Editing an antibody Fv against a Caulobacteraceae deaminase

A glutamate on the target's first helix stands out at this site, gripped by backbone and side-chain hydrogen bonds from an antibody loop. The target is a CMP/dCMP-type deaminase domain-containing protein from a Caulobacteraceae bacterium. All structures and outcomes here are computed, and none is confirmed by experiment.

Target: MNFNKIIEVTYALINKHNADLRCRHFSFILDRNRIISIGMNSLKTHPMNLKYNYINKNKEKISDIVGTHAELNAVIKLGEEDCSKLTLVNTRINRNNLLDHSAPCSGCSDMIHQLNFKNVYFSNIKGGFDKFDLTNS

Starting Fv: VH: EVQLVESGGVVVQPGGSLRLSCAASGFTERPLNTSWVRQAPGKGLEWVSLIYTYTGSIYYADSVKGRFTISRDNSKNSLYLQMSSLRAEDTALYYCASEYFKIGRGYNYFMDVWGKGTTVTVSS VL: DIQMTQSPSSLSASVGDRVTITCQASQVVDDVLNWYQQKPGKAPKLLIYDADNLQTGVPSRFSGSGSGTDFTFTISSLQPEDIATYYCQQSLEPPLTFGPGTKVDIK

Structure prediction before any mutation:
């Protein structure tokens, strides 16, 4: 799967991102080859954060999540509860305007499994993409 | 509305060089990618080259690889095609064509906006 | 490289006729195939993208179908303004190969 257009759309949207330049995350929901939803991380906290299990590095549930991750924002815009035919692709642009690591966090991993996404990919520090292992929830 | 205007097409001798330009006008966001497409007299469309706007990734048709160079100046919203070692078979109307992002489209290639073309004639 | 063929190379039909054009790719391109219209003396115009999706502002008499290697373009009721050459294009990967074109005329 060629993600060159996903990278181009990420850069085209970068000026519409209100977050700190260091924390510019994007999530794309694809139906086959079509981009049907795009989420960007935001400072506003959404009530749907409470639906998913955000866990700190000590495996403790985080009950006071601040802001909204790009993945959740993409799902909210989509409005679907079953994503079994859909692919999620994450990107991140760092402060040097380079593609950077964007693997889903614990809460977004929980969401991915609850919504049954078919495939998940995320950008890496080498300018490419890795496939998220859906079997290790 | 976006308009693309090609320029620089002239009559040139075989082995010669020529630079084509494509300028975008109108209030628009930048395109995702822009291509050169050519059409020889009485013939069909032939894709020549593509450049991505932000990453700068470049692709060429085998027929022009090593002889043509595509480039883009994002500050001027302009696309260029530097042609060298020109041959009679390069005689064509050269179009530039751009893809603009729209939600609900695939992540493959589209050519939404086309210019009117500029004519290159390679003749001794 | 992916080679594209079209059939027929030209056709003439009466106003109101159904017109069918076929396109074949030398390799599987899934549904990543576009159709363009080029009227005489004009630049090409995108009509159909990804095999069967109608571009905004294109009349509903135009349609496309197919997947894999075999694709069909249909004009359900030919109109005088549809006189043009029609091209398929695979857009899965560069080189973005066009078919040779089909010239459509009115009898």
């Amino acid at each position: 799967m060629n993600f060159n257009k996903i990278i181009e759309v990420t850069y085209a949207l970068i000026n519409k991102h209100n977050a700190d330049l260091r924390c510019r995350h994007f999530s794309f929901i694809l139906d086959r080859n079509r981009i049907i939803s795009i989420g960007m991380n935001s400072l506003k906290t959404h009530p749907m954060n409470l639906k998913y299990n955000y866990i700190n590095k000590n495996k403790e549930k985080i009950s006071d999540i601040v802001g909204t991750h790009a993945e959740l924002n993409a799902v909210i815009k989509l409005g679907e509860e079953d994503c079994s035919k859909l692919t999620l692709v994450n990107t991140r642009i760092n402060r040097n305007n380079l593609l950077d690591h964007s693997a889903p966090c614990s809460g977004c991993s929980d969401m991915i499994h609850q919504l049954n996404f078919k495939n998940v990919y995320f950008s890496n520090i080498k300018g490419g993409f890795d496939k998220f292992d859906l079997t290790n929830s | 509305e976006v308009q693309l205007v090609e320029s620089g097409g002239v009559v040139v001798q075989p082995g010669g060089s020529l630079r084509l330009s494509c300028a975008a006008s109108g209030f628009t966001e930048r395109p995702l990618n822009t291509s050169w497409v050519r059409q020889a007299p009485g013939k069909g469309l032939e894709w020549v080259s593509l450049i991505y706007t932000y990453t700068g990734s470049i692709y060429y048709a085998d027929s022009v690889k090593g002889r043509f160079t595509i480039s883009r100046d994002n500050s001027k919203n302009s696309l260029y095609l530097q042609m060298s070692s020109l041959r009679a078979e390069d005689t064509a109307l050269y179009y530039c064509a751009s893809e603009y992002f729209k939600i609900g489209r695939g992540y493959n290639y589209f050519m939404d906006v086309w210019g009117k073309g500029t004519t290159v004639t390679v003749s001794s | 490289d992916i080679q594209m063929t079209q059939s027929p190379s030209s056709l003439s039909a009466s106003v109101g006729d159904r017109v069918t054009i076929t396109c074949q790719a030398s390799q599987v391109v899934d549904d990543v195939l576009n159709w363009y219209q080029q009227k005489p003396g004009k630049a090409p115009k995108l009509l159909i993208y990804d095999a069967d999706n109608l571009q905004t502002g294109v009349p509903s008499r135009f349609s496309g179908s197919g997947s894999g290697t075999d694709f069909t373009f249909t004009i359900s009721s030919l109109q005088p303004e549809d006189i043009a050459t029609y091209y398929c294009q695979q857009s899965l990967e560069p080189p973005l190969t066009f078919g040779p074109g089909t010239k459509v005329d009115i009898k």

Binder residues carry HC or LC for the heavy or light chain, and residues without a chain label are the target's. Numbering runs sequentially along each chain, with no antibody scheme applied.

The glutamate is Glu8, held by HC Thr53, HC Tyr54 and HC Thr55 of CDR-H2. On the same helix, Lys5 forms a salt bridge with HC Glu99. CDR-H3 also covers the largely hydrophobic strand from Ile35 to Ile38, while CDR-L2 aspartates pair with Arg34. This design is the first running best.

The call for HC Leu32Lys/Thr55Asp/Tyr107Ser is that predicted binding is sharply down. HC Leu32, in CDR-H1, normally rests against Lys5, Glu8 and Val9, HC Thr55 hydrogen-bonds to Glu8, and HC Tyr107, in CDR-H3, covers the target's N-terminus, Leu30 and Asn33. The variant has no reliable pose. Like charges beside Lys5 and Glu8 and the missing ring are all plausible causes.

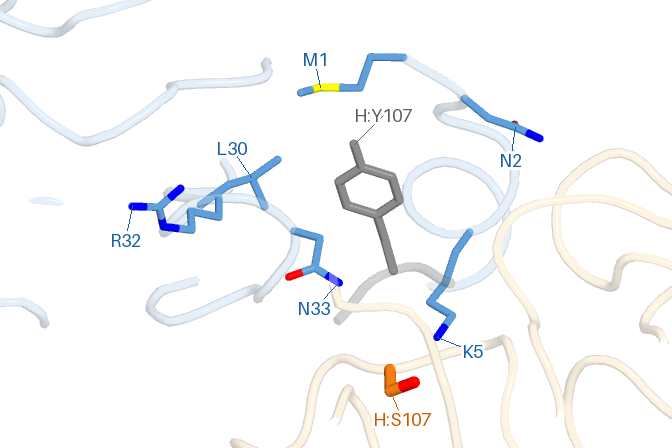
HC Tyr107Ser is overlaid on the earlier pose near Met1, Asn2, Lys5 and Asn33, with the old side chain gray, the new one orange and target residues blue. These views use one predicted model apiece and draw its polar contacts as dashes; a bond that most other predictions lack is treated as absent in the text.

Variant HC Leu32Arg/Gly56Asn with LC Val32Tyr has far lower predicted affinity than the running best. HC Gly56 only grazes Glu8 beforehand, as LC Val32 does Asn33, and the new side chains cannot be placed with confidence. A cation again replaces the leucine beside Lys5, though added bulk at the other positions could also be responsible.

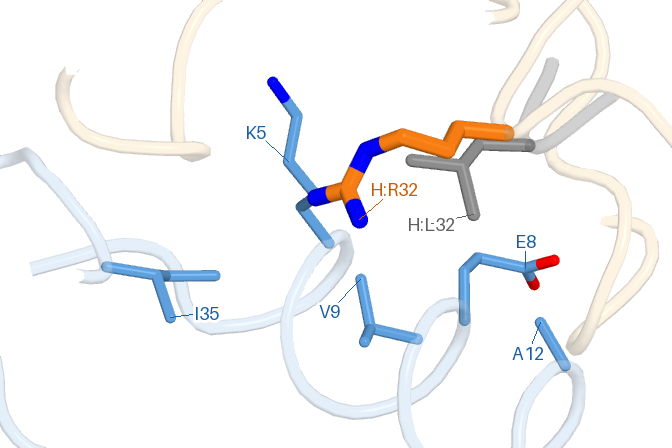
HC Leu32Arg is overlaid on the earlier pose beside Lys5, Glu8 and Val9.

Adding HC Asn108Ile is predicted to make binding tighter. The asparagine, in CDR-H3, offers a backbone hydrogen bond to Lys5. In a shifted pose, isoleucine lies against Ile35 and Ile38 and pairs backbone to backbone with Ile35. HC Phe101 reaches Leu13 and HC Phe110 reaches Lys5 and Val9, while HC Ile103 leaves Ile35 and Ile36. A nonpolar side chain probably suits this greasy strand, and the edit is carried forward.

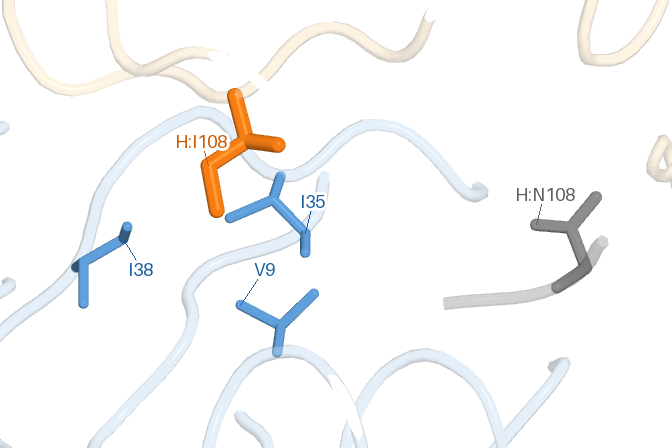
HC Asn108Ile is shown with Val9, Ile35 and Ile38, the old binder overlaid on the new pose.

For HC Ile108Thr, the computed call is that binding is down. The pose moves, and threonine gives up the strand for the earlier backbone bond to Lys5. The packing just gained by HC Phe101 and HC Phe110 goes too. Threonine is branched like isoleucine but shorter and polar, which suggests that branching alone cannot hold the loop there.

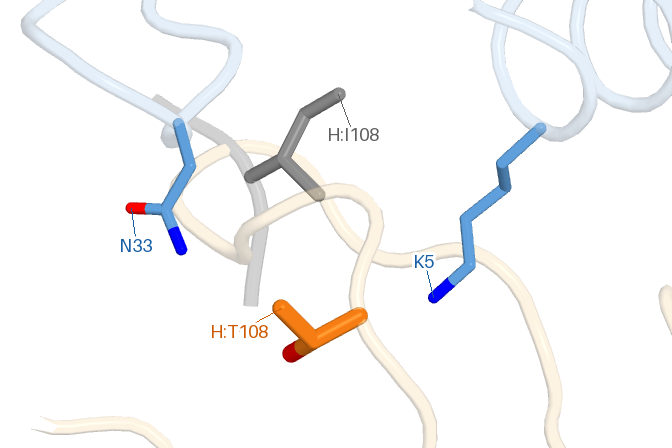
HC Ile108Thr is shown with Lys5 and Asn33, the old binder overlaid on the new pose.

Variant LC Glu93Asp has a modelled affinity similar to the running best. Neither acid at this CDR-L3 position keeps contact with the target, so the shorter chain has little to disturb. The glutamate stays.

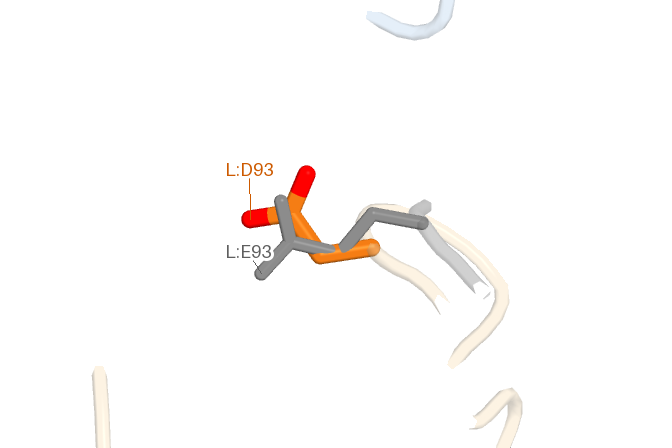
LC Glu93Asp is shown with no target residue near enough to draw.

Adding HC Gly106Glu/Ile108Glu with LC Leu92Ile is expected to leave binding about the same. HC Glu108 exchanges the isoleucine's strand contacts for a salt bridge to Lys77, and HC Tyr59 gains a hydrogen bond to Asn4. The other edited positions lose only glancing contacts. The new polar interactions may repay the lost packing, so hydrophobicity seems not to be the only option at HC position 108. The edits are not kept.

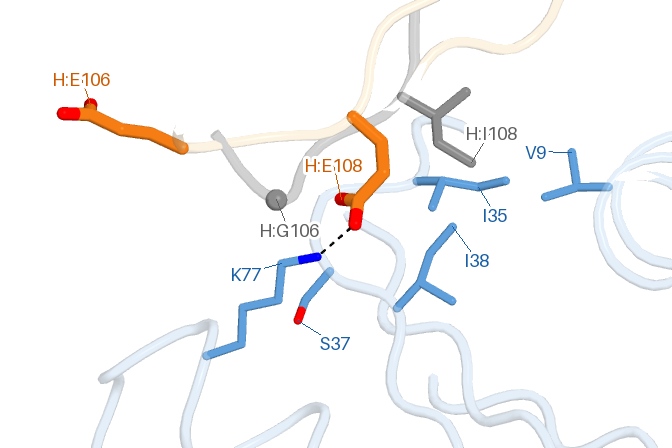
HC Gly106Glu/Ile108Glu is shown with Ile35, Ser37, Ile38 and Lys77.

The prediction for HC Thr53Ile/Tyr54Val/Tyr59Phe is a steep fall in binding. In the running best, HC Thr53 and HC Tyr54 hold Glu8 through their backbones, and the tyrosine also lies over Tyr11 and Ala12. HC Tyr59 merely brushes Asn4. No dependable pose emerges. Valine may cover too little of the helix, or the edits together may distort the loop around Glu8.

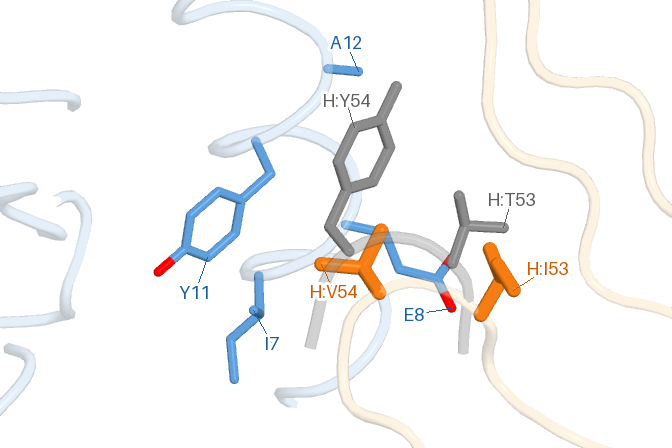
HC Thr53Ile/Tyr54Val is shown with Ile7, Glu8, Tyr11 and Ala12.

Variant HC Thr55Ile/Glu99Trp/Tyr107Thr comes out far below the running best in computed affinity. It removes the hydroxyl that bonds to Glu8, the carboxylate that pairs with Lys5 and the ring now resting on Ile36. Its own placement is uncertain. Depriving both charged helix residues of a partner is a likely cost, but no edit is isolated.

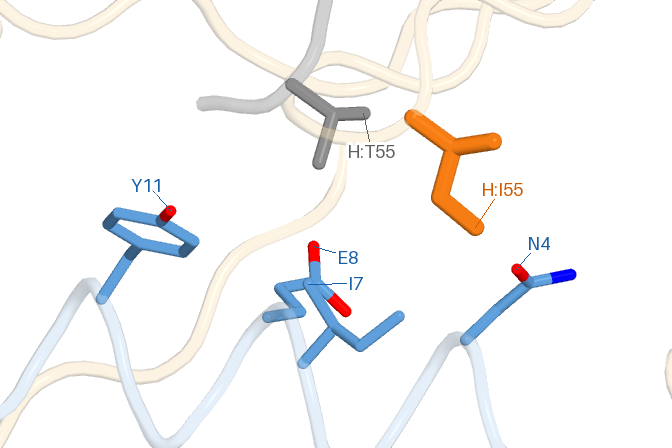
HC Thr55Ile is shown with Asn4, Ile7, Glu8 and Tyr11.

Adding HC Thr34Ser/Ile103Trp/Ile108Leu should tighten predicted binding. Where HC Ile103 only skims Leu13 and Ile38, tryptophan settles against both and extends to Met40. HC Leu108 loses the backbone bond to Ile35 but covers Ile35, Ile36 and Ile38. HC position 34 has no lasting contact either way, and LC Tyr49 replaces LC Asn53 against Arg34. Broader coverage of the hydrophobic patch is a reasonable explanation, although the credit belongs to the set. All three edits enter the running best.

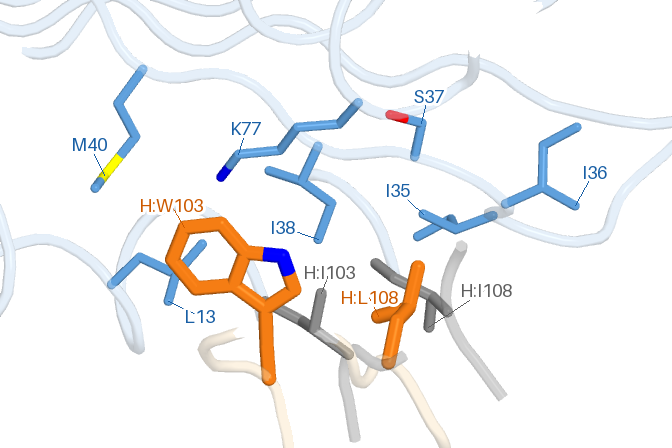
HC Ile103Trp/Ile108Leu is shown with Leu13, Ile35, Ile36, Ile38 and Met40, the old binder overlaid on the new pose.

The call for HC Leu108Ile with LC Asp31Glu/Leu96Tyr is that modelled binding is flat. Isoleucine covers much the same strand surface as leucine, suggesting that either fits. In CDR-L1, LC Glu31 still leans on Arg32 but lacks the aspartate's salt bridge to it and hydrogen bond to Asn33. LC Tyr96 just reaches Asn2. The running best is unchanged.

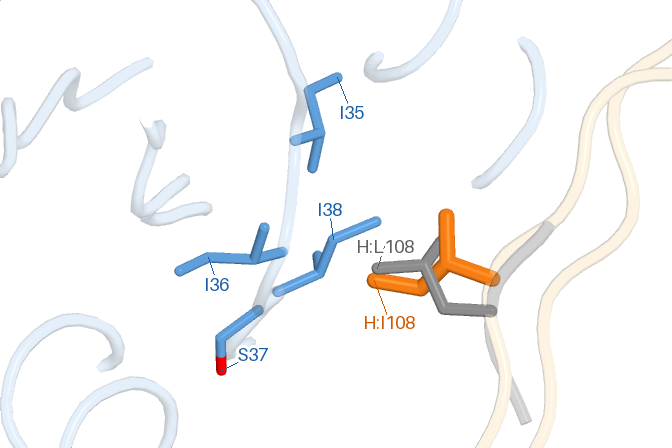
HC Leu108Ile is shown with Ile35, Ile36, Ser37 and Ile38.

Variant HC Tyr52Phe has lower predicted affinity than the running best. Both rings sit against Asn4 and Glu8, so the local contacts do not explain the loss. The pose shifts, however, taking HC Trp103 off Met40 and HC Leu108 off Ile35 and Ile36. This CDR-H2 hydroxyl may help set the binder's orientation, and tyrosine stays.

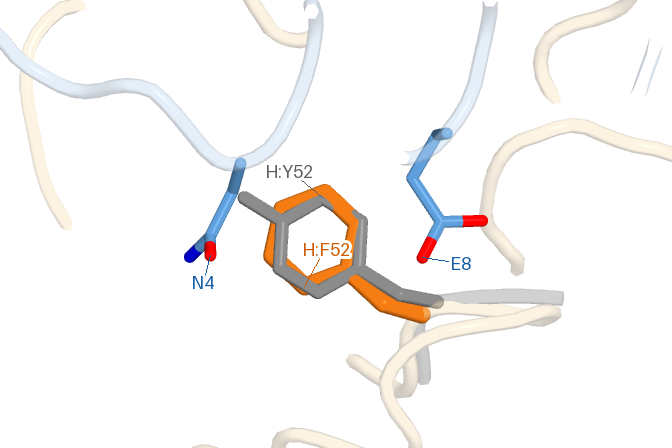
HC Tyr52Phe is shown with Asn4 and Glu8.

Adding HC Tyr52Phe/Tyr54Arg with LC Leu92Ile is expected to weaken binding. HC Arg54 keeps the backbone bond to Glu8 and hydrogen-bonds to Tyr11 and the Asn97 backbone, but gives up packing against Glu8 and Ala12. LC Ile92 remains peripheral. As the pose moves, HC Thr55 turns its side-chain bond from Glu8 to Asn4, and HC Leu108 again leaves Ile35 and Ile36. HC Tyr52Phe is unfavorable alone, so the arginine's share is unclear.

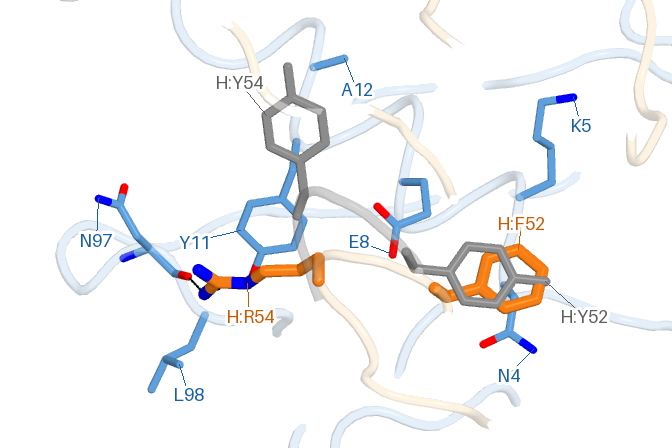
HC Tyr52Phe/Tyr54Arg is shown with Asn4, Glu8, Tyr11, Ala12 and Asn97.

For HC Tyr54Gly/Thr55Tyr with LC Leu92Phe, computed binding is far down. No trustworthy pose is available to inspect. Glycine removes the ring over Tyr11 and Ala12 and may loosen the loop, while tyrosine is probably too long to reproduce the threonine's bond to Glu8. LC Leu92 has only a faint contact with Asn2 to lose, though a ring there could crowd it.

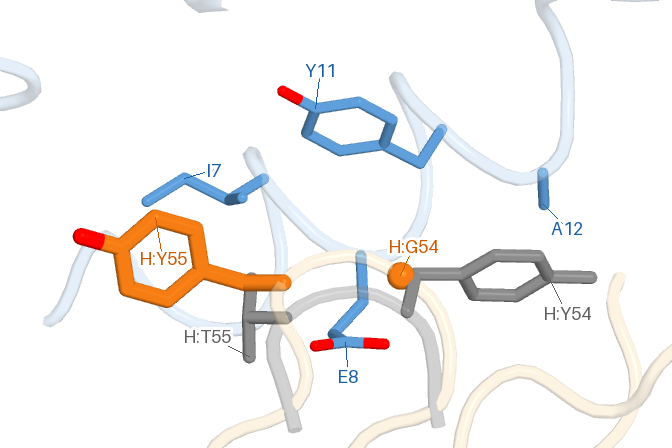
HC Tyr54Gly/Thr55Tyr is shown with Ile7, Glu8, Tyr11 and Ala12.

Variant HC Tyr54Arg/Phe110Trp with LC Leu92Thr falls below the running best in modelled affinity. Here HC Arg54 retains the tyrosine's contacts and adds a salt bridge to Glu8, HC Trp110 adds Val9 to Lys5 and Ile35, and LC Thr92 stays marginal. Elsewhere, HC Leu108 leaves Ile38 and LC Asp31 loses its polar links to Arg32 and Asn33. Those indirect losses may outweigh the local gains.

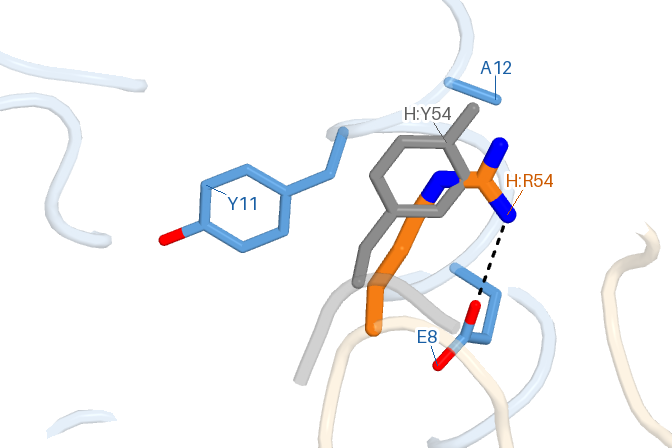
HC Tyr54Arg is shown with Glu8, Tyr11 and Ala12.

Adding HC Ser57Lys with LC Asp31Glu/Tyr49Arg is predicted to strengthen binding. HC Lys57, in CDR-H2, hydrogen-bonds to Asn4, where serine has no stable contact. LC Glu31 gives up the Arg32 salt bridge but bonds to both the backbone and side chain of Asn33. In the framework, LC Arg49 loses the tyrosine's packing against Arg34 and sits near the like-charged Lys5, while LC Asn53 returns to Arg34. The new hydrogen bonds plausibly outweigh that repulsion. All three edits are carried forward.

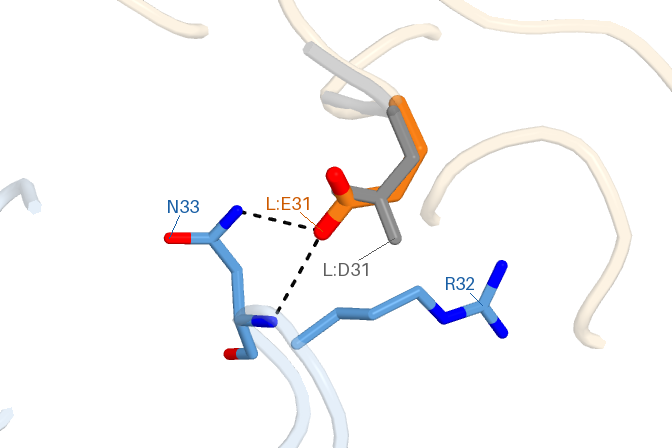
LC Asp31Glu is shown with Arg32 and Asn33.

The call for LC Asp30Phe is a large drop in predicted binding. This CDR-L1 aspartate scarcely meets Asn33, and the variant cannot be positioned reliably, so the contacts do not account for the effect. A bulky ring, or the loss of negative charge near the basic Arg32 and Arg34, may unsettle this edge.

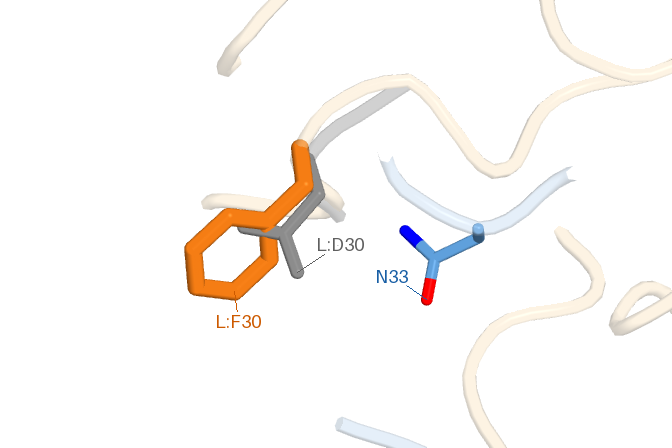
LC Asp30Phe is overlaid on the earlier pose beside Asn33.

Variant HC Arg105Glu/Phe110Tyr with LC Arg49Tyr has lower computed affinity than the running best. HC position 105 makes no lasting contact with either charge. HC Tyr110 trades Val9 for Arg34 and a hydrogen bond to the Ile35 backbone, and LC Tyr49 regains Arg34. Meanwhile HC Phe101 leaves Leu13, and LC Glu31 swaps its Asn33 bonds for a salt bridge to Arg32. These rearrangements seem to cost more than removing the charge near Lys5 returns.

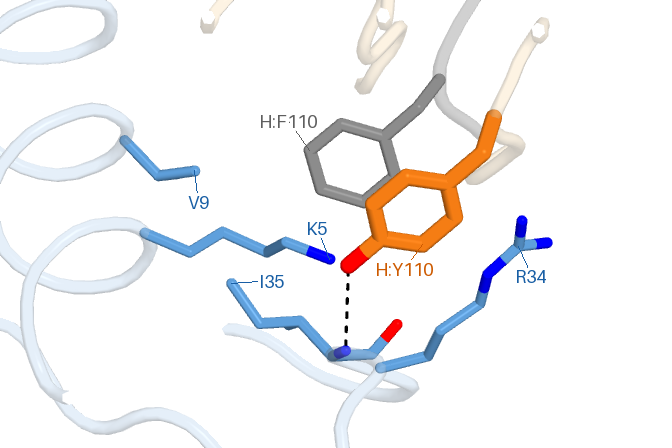
HC Phe110Tyr is shown with Lys5, Val9, Arg34 and Ile35.

The overall best design carries HC Thr34Ser/Ser57Lys/Ile103Trp/Asn108Leu and LC Asp31Glu/Tyr49Arg. Its interface is modelled with confidence, and its predicted binding is far better than that of the start.

Final Fv: VH: EVQLVESGGVVVQPGGSLRLSCAASGFTERPLNSSWVRQAPGKGLEWVSLIYTYTGKIYYADSVKGRFTISRDNSKNSLYLQMSSLRAEDTALYYCASEYFKWGRGYLYFMDVWGKGTTVTVSS VL: DIQMTQSPSSLSASVGDRVTITCQASQVVDEVLNWYQQKPGKAPKLLIRDADNLQTGVPSRFSGSGSGTDFTFTISSLQPEDIATYYCQQSLEPPLTFGPGTKVDIK

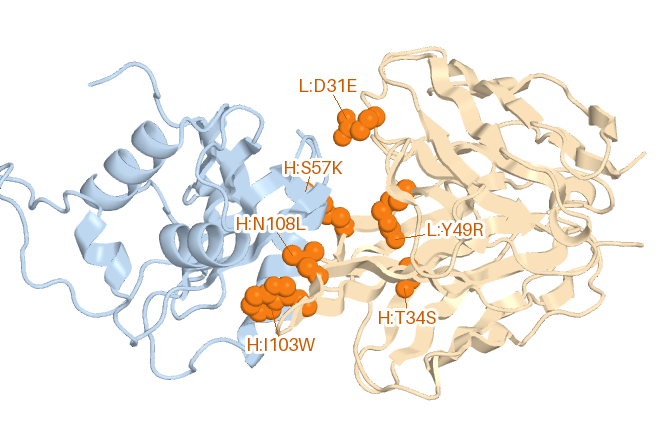
The whole final complex is shown with the target pale blue, the binder pale orange and side chains that differ from the start as orange spheres.

On the target's helix, the predictions favor an intact CDR-H2 grip on Glu8: backbone bonds from HC positions 53 to 55, a small hydroxyl side chain at HC position 55, and tyrosines at HC positions 52 and 54. The best design also keeps nonpolar HC Leu32 against Val9 and acidic HC Glu99 against Lys5.

Over Val9, Leu13, Ile35, Ile38 and Met40, they favor a hydrophobic CDR-H3, with aromatics at HC positions 101, 103 and 110. Leucine or isoleucine suits HC position 108, although a glutamate reaching Lys77 is tolerated in one combination. At the rim, long polar side chains at HC position 57 and LC position 31 appear useful when they hydrogen-bond to Asn4 and Asn33.

Single edits argue against asparagine or threonine at HC position 108 and against phenylalanine at HC position 52 or LC position 30. Less certainly, because the edits come in groups, the predictions disfavor a cation at HC position 32, replacing HC Tyr54, HC Thr55 or HC Tyr107, and new contacts gained at the expense of the hydrophobic patch and Asn33 together.